# A nanobody against a CGNR zinc finger protein

The surface covered by the starting nanobody combined one face of a helix, where small side chains lay among charged ones, with a nearby strand bearing an arginine. It belonged to a CGNR zinc finger domain-containing protein from Actinomycetes. Nothing here was measured in a laboratory: structures and effects on binding alike were computational predictions.

Target sequence: MTGQWVDGHDGGRRLFEAGAPSLDFAATAPGGLGDTGGELLATATTLDAWLAERHPQLTITPASEGDLRDARLLREAIDRLARARADHDPLEPDDIDTVNLYAASPDIPPALDGGRRQAGAGRIRVAQALSALARDAVEVLAADDADRIRRCAADDCRTVYRDTSRTGSRRWCSMQRCGNRAKVRAHRARTRTEAS

Starting nanobody: DVQLVESGGGLVHPGGSLRLSCAASGRDFRIFNFGWFRQAPGKDREFVAAIRGDDGSTYYADSVQGRFTISRDNDKNSVYLQMNSLKPEDTAVYYCAAGYVYHTGVRPEDYNYWGRGTQVTVSS

Here is the predicted structure of the unmutated complex.
Amino acid sequence: MTGQWVDGHDGGRRLFEAGAPSLDFAATAPGGLGDTGGELLATATTLDAWLAERHPQLTITPASEGDLRDARLLREAIDRLARARADHDPLEPDDIDTVNLYAASPDIPPALDGGRRQAGAGRIRVAQALSALARDAVEVLAADDADRIRRCAADDCRTVYRDTSRTGSRRWCSMQRCGNRAKVRAHRARTRTEAS
Amino acid sequence: DVQLVESGGGLVHPGGSLRLSCAASGRDFRIFNFGWFRQAPGKDREFVAAIRGDDGSTYYADSVQGRFTISRDNDKNSVYLQMNSLKPEDTAVYYCAAGYVYHTGVRPEDYNYWGRGTQVTVSS
Repeated sequence: MTGQWVDGHDGGRRLFEAGAPSLDFAATAPGGLGDTGGELLATATTLDAWLAERHPQLTITPASEGDLRDARLLREAIDRLARARADHDPLEPDDIDTVNLYAASPDIPPALDGGRRQAGAGRIRVAQALSALARDAVEVLAADDADRIRRCAADDCRTVYRDTSRTGSRRWCSMQRCGNRAKVRAHRARTRTEAS
Repeated sequence: DVQLVESGGGLVHPGGSLRLSCAASGRDFRIFNFGWFRQAPGKDREFVAAIRGDDGSTYYADSVQGRFTISRDNDKNSVYLQMNSLKPEDTAVYYCAAGYVYHTGVRPEDYNYWGRGTQVTVSS
């Protein structure tokens, strides 16, 4: 599961997916998925919650303030790199170095089900989750189909997504959120112009 | 998984009081905001009150401000709604909900897990 929960058609929640875990992480920044455009990872506890939702079978040691600072630094580097890729701009070397630094740390190792449990089984550190996100960013940004990395078409949304649709025709990070809002605004603008 | 079980509903006179309880089990209670929502017949589910997991801040709908109090007990993994000065328009099914703390927690869309609800009826 690589998305975030957003409004659904039926009054429930739908998992938001920017097309990769690292891009979902970037979308937590101001100007992204929040309805107010605010910071989704405001405190160490909100980082704990965000990671816990994405790792339902793991227990993650509670984030420190240092972990939160590291998460935001990594997020901002990923966001700038993804944005540069979408704009066909050069990738900033400092941001590349940041992503590579976090990717070099141990990530979340794979495990077989059905073994005998040992002390600490199923428990990870925040740094391991951040390394997994950094490694995903390396794969996403280096991929041959990187031309599917795009800015959301909505004027008020700064989210960058990877179009994983079969036809490559996705224009918004979420139709339910950004696509519908853009269509409503365009209708209202035409209505106002006609009335004046 | 998070499981939410409401209790404490019932029939009460106008002006009376009830205390609703919501027992949560499953995951770390600390990472969730908890909210109470209500739904009267033929109406949409509406926000009543919420309490944040990260700092304990509380929020109330205008219609219940000053009459209802939400609280949480981390030792018992429970959330409570004290409802005073009840009115006939408070009649509804009341739902407990839990959502991750990175949301504000005032909209139904901010909540991932929902209880089955408990009926509150205010009538003479």

Numbering runs sequentially along each chain, without an antibody scheme. Each candidate was built on the best design so far, called the parent sequence, and compared with it.

## CDR1 and the far end of CDR3

The first candidate carried I31->A/D110->E. In CDR1, I31 had rested against A49 on the target helix, while D110 in CDR3 only grazed the target's R13. The pair was predicted to be very harmful and was discarded. No reliable binding arrangement emerged. Shortening isoleucine may have removed useful nonpolar contact, but the two replacements could not be judged separately.

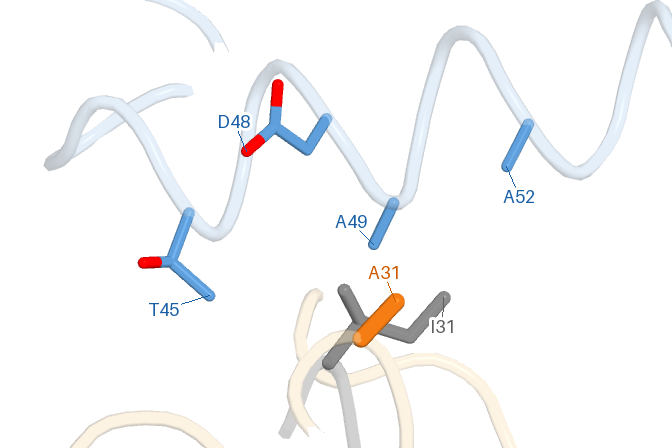
I31->A near target T45, D48, A49 and A52, with the old side chain gray, the new one orange and target residues blue. Only one of the repeated predictions is pictured each time, with dashes for its possible hydrogen bonds; the text follows the consensus of the predictions, so the two can differ.

R27->Y/I31->T changed CDR1 twice. R27 had lain against the target's A52 and hydrogen-bonded to its backbone, and I31 had covered target A49. This candidate was much less likely to bind, by the model, so the parent stayed. It could not be placed on the target with confidence. Tyrosine may have been unable to reproduce arginine's flexible reach, and threonine brought a hydroxyl to a nonpolar contact; either could have mattered.

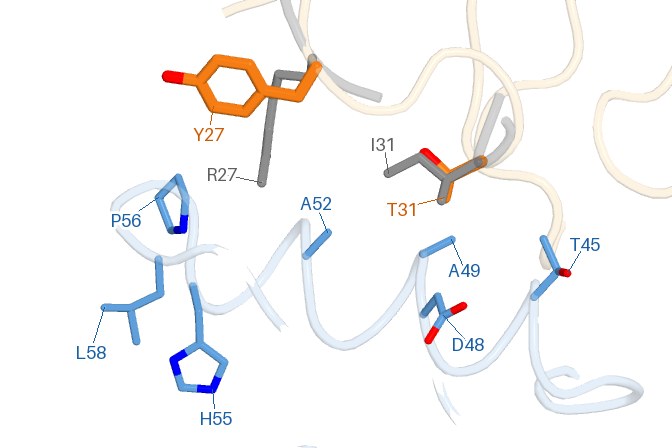
R27->Y/I31->T beside target D48, A49, A52, H55 and L58.

Next came D110->W alone, at the CDR3 position that had just brushed target R13. It came out ahead in the prediction and became the parent sequence. The binder shifted on the target, and W110 lay against target W5, V6, D7, G12 and R13, with hydrogen bonds to the backbone of G11 and G12. Glycines leave a strand's backbone exposed, so the broad indole ring probably found room to cover a surface that aspartate had left unused.

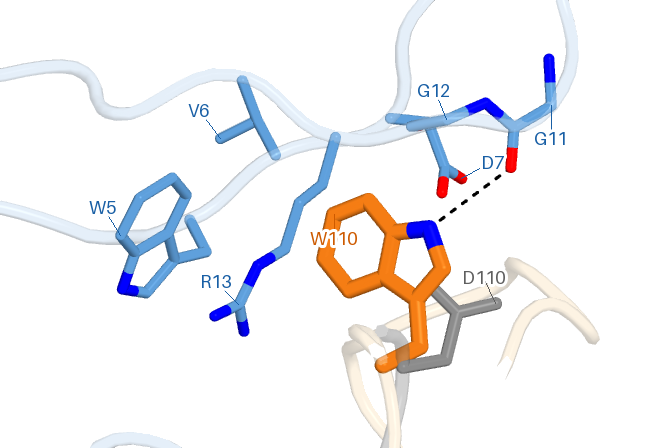
D110->W among target W5, V6, D7, G11, G12 and R13, with the old binder laid onto the new pose.

## CDR3 and CDR2 facing the helix and strand

In Y100->G/E109->Y, both replacements fell in CDR3. Y100 had spanned the target's A49, A52 and E53, while E109 had leaned on target R13 and hydrogen-bonded to it through its own backbone. The result was a far poorer predicted binder and was dropped. With no dependable pose to inspect, the cause remained uncertain, though glycine both removed the ring and would have made the loop more flexible.

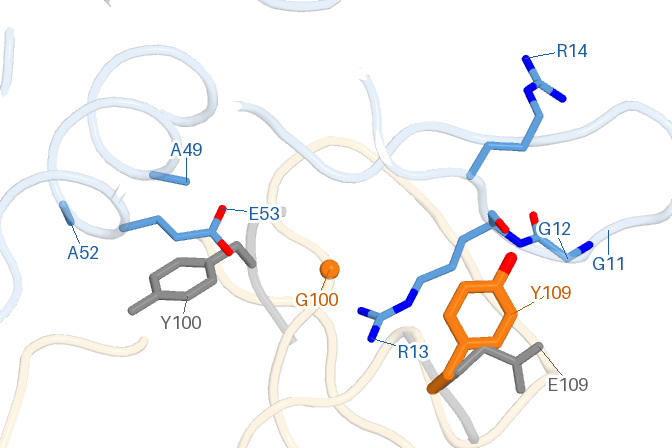
Y100->G/E109->Y laid onto the earlier pose, near target G12, R13, A49, A52 and E53.

N112->Q lengthened a CDR3 amide that had made only slight contact with target E53. The replacement was predicted to be harmless but offered no clear gain, and the parent was retained. Q112 brushed both R13 and E53 of the target, so the extra reach apparently produced no firm interaction.

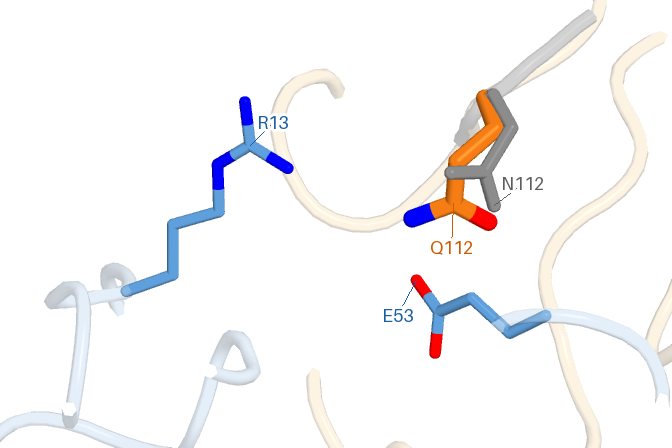
N112->Q near target R13 and E53.

D54->E/V101->I added one carbon to each of two side chains. D54 in CDR2 had lightly touched target T43 and T46, and V101 in CDR3 had sat against target T45 and T46. By the model, this candidate was more likely to bind, and both replacements were carried forward. E54 now pressed against target T43 and T45 and hydrogen-bonded to both, while I101 kept valine's partners. Threonine offers a hydroxyl and a methyl group, so a longer acid and a larger nonpolar side chain could each have suited this patch.

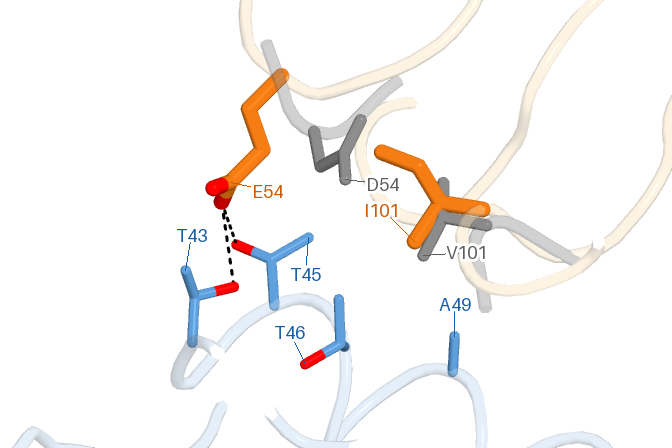
D54->E/V101->I beside target T43, T45, T46 and A49.

## The CDR3 tyrosines and their neighbours

Y100->K/E109->D revisited the tyrosine over target A49, A52 and E53 and the glutamate against target R13. The candidate fell far behind in the prediction and was set aside. Its position on the target was unresolved. Lysine might have paired with the target's E53, but it lacked a flat ring to cover the alanines, and the shorter aspartate may have weakened the strand contact.

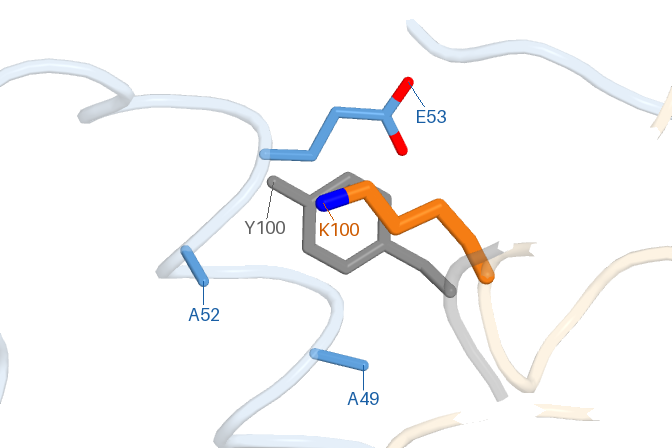
Y100->K near target A49, A52 and E53.

Both tyrosines changed in Y100->V/Y102->S. Alongside Y100's helix contacts, Y102 had nestled against target L40, T46, A49 and W50 and hydrogen-bonded to target E53 and R54. The model made this candidate far less likely to bind, leaving the parent in place. It gave no trustworthy complex, plausibly because two small side chains could not fill the space of two rings.

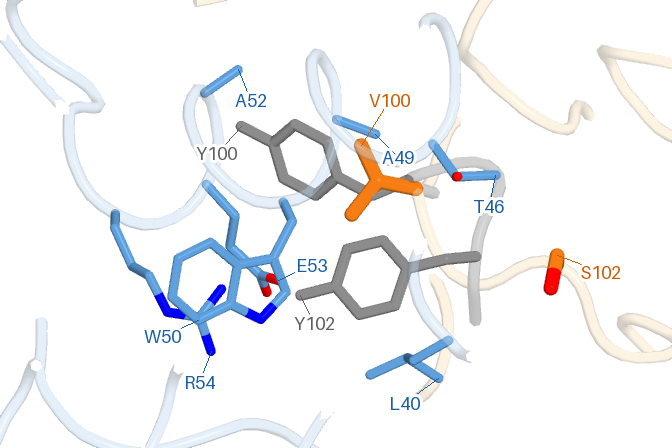
Y100->V/Y102->S laid onto the earlier pose, beside target L40, T46, A49, W50, E53 and R54.

Y102->R/N112->E introduced opposite charges, replacing the tyrosine set among target L40, T46, A49 and W50 and the asparagine that skimmed target E53. Together they were predicted to be strongly harmful, and neither was kept. R102 still touched target W50 and formed a salt bridge with E53, but lost the other packing and approached the positive R54. E112 formed a salt bridge with target R13 while lying near the negative E53. The new ion pairs probably could not offset the lost packing and nearby like charges.

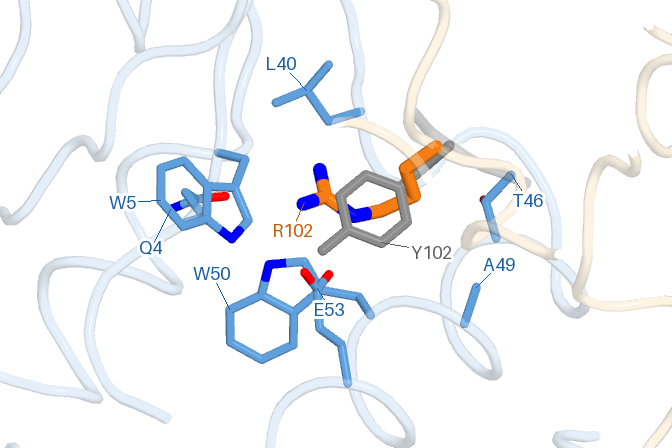
Y102->R with target L40, T46, A49, W50 and E53.

I31->V/Y100->L used nonpolar replacements at both sites. In this parent, I31 had contacted target D48 and A49, next to Y100 on target A49, A52 and E53. The candidate was a much poorer predicted binder and was rejected. No convincing pose was found, which suggested that size and shape mattered here as well as hydrophobicity, although either replacement could have been responsible.

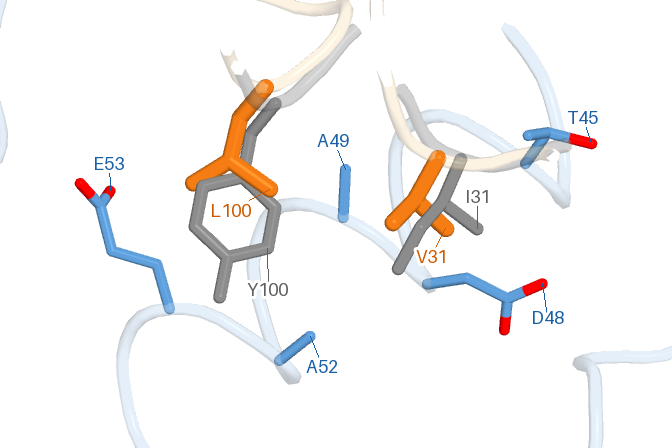
I31->V/Y100->L along target T45, D48, A49, A52 and E53.

## Polar contacts at the helix end and the strand

R27->S/H103->N altered two hydrogen-bonding residues. R27 had by now reached the backbone of target A52, H55 and L58, and H103 in CDR3 had bonded to target E53. This candidate came out behind in the prediction and was not adopted. S27 made no lasting contact, and N103 only grazed target R13, R14 and E53.

The binder also shifted: its A50 and R52 met target W5 and its Y59 met target G3, but E54 lost target T45 and Y102 lost target T46. Removing the hydrogen bonds may have loosened its hold on the helix.

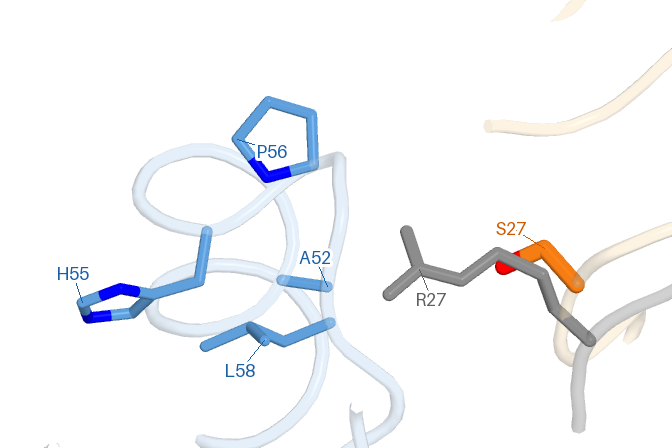
R27->S near target A52, H55, P56 and L58.

Another CDR3 pair was R107->K/N112->D. In the parent, R107 had touched target G11 and hydrogen-bonded to the backbone of target D10, while N112 had barely reached target E53. The combination was predicted to be helpful and became the new parent sequence. K107 preserved arginine's contacts, D112 formed a salt bridge with target R13 despite the nearby E53, and W110 regained a hydrogen bond to the target's G11 backbone.

The salt bridge was a plausible contributor, though it was not tested alone. E112 had made the same pairing in a much poorer predicted binder, but that candidate had also given up Y102.

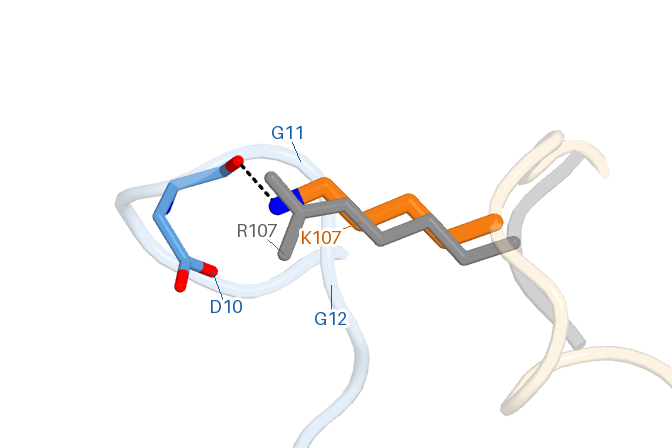
R107->K beside target D10, G11 and G12.

## Other positions in the binding loops

D55->E extended a CDR2 acid that had no persistent target contact. The prediction was essentially level, so D55 stayed. E55 also made no stable contact. The binder's Y102 lost its packing against target L40, evidently with little consequence.

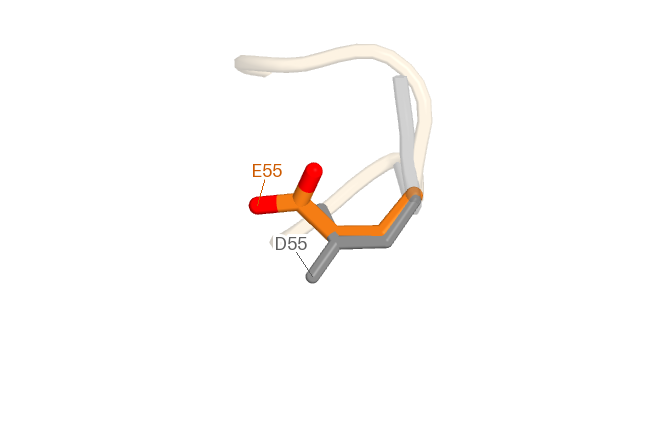
D55->E, with no target residue close enough to be drawn.

S57->T added a methyl group to another CDR2 residue without a steady partner on the target. The candidate was about as likely to bind as its parent, by the model, and was not carried forward. T57 likewise stayed clear of the target, which probably explained the lack of effect.

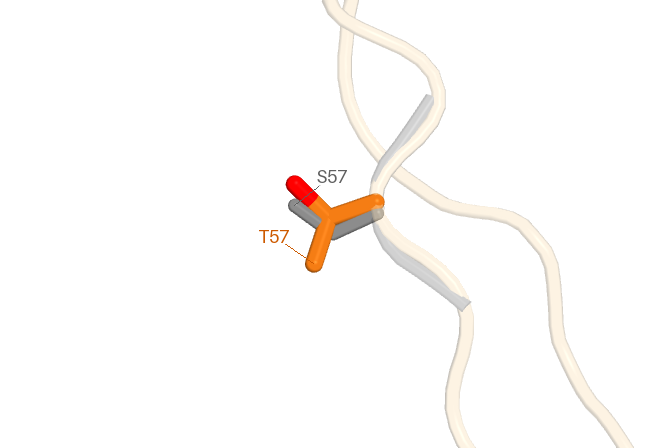
S57->T, with no target residue near enough to show.

D28->N/Y111->F removed a charge in CDR1 and a hydroxyl in CDR3. D28 had brushed target P62, and Y111 had no regular target contact. The pair came out neither ahead nor behind in the prediction, and the parent stood. N28 lightly touched target D48 and P62, while F111 remained unengaged. The binder's R27 lost its packing on target A52, and R30 its salt bridge with target D48; the contacts did not explain why this cost so little.

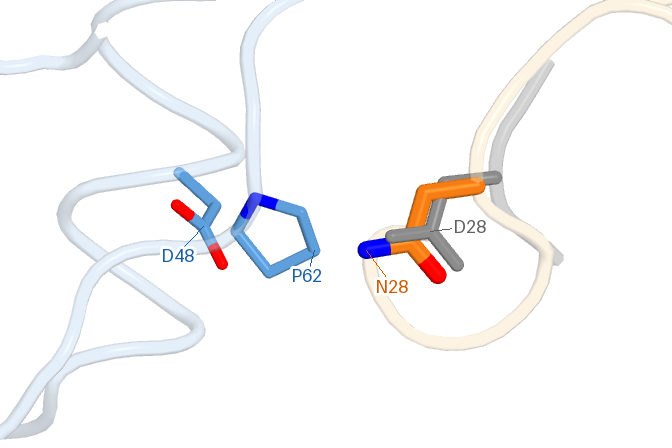
D28->N near target D48 and P62.

## The interface as a whole

The best design carried D54->E/V101->I/R107->K/D110->W/N112->D. It was a far better predicted binder than the starting nanobody, with a confidently modelled interface.

Final sequence: DVQLVESGGGLVHPGGSLRLSCAASGRDFRIFNFGWFRQAPGKDREFVAAIRGEDGSTYYADSVQGRFTISRDNDKNSVYLQMNSLKPEDTAVYYCAAGYIYHTGVKPEWYDYWGRGTQVTVSS

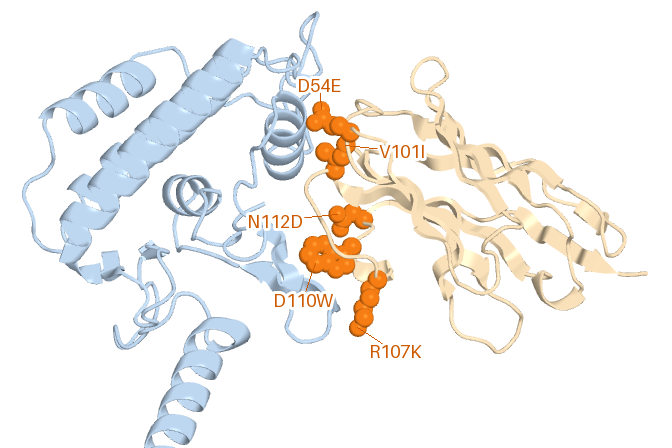
The final complex, with the target pale blue, the binder pale orange and side chains that differ from the start as orange spheres.

The predictions favored a binder that held both helix and strand. On the strand, the clearest lesson was a large aromatic residue, W110, covering target W5 to D7, G12 and R13, since this was the only gain from a single replacement. Around it, the favored design had a basic residue at 107 reaching the target's D10 backbone, with E109 and D112 against target R13.

On the helix, the predictions favored keeping Y100, Y102 and I31 around target A49, with I101 and the long acid E54 on the threonine patch. R27 bonded to target backbone at the helix end, and H103 to target E53. Evidence for these positions came only from paired replacements.

Candidates that shrank I31 or traded either tyrosine for a small, aliphatic or charged residue all fared much worse in the model, so such changes appeared best avoided, even for a new salt bridge. Conservative replacements at binder positions 28, 55, 57 and 111, which had little or no target contact, offered no predicted gain.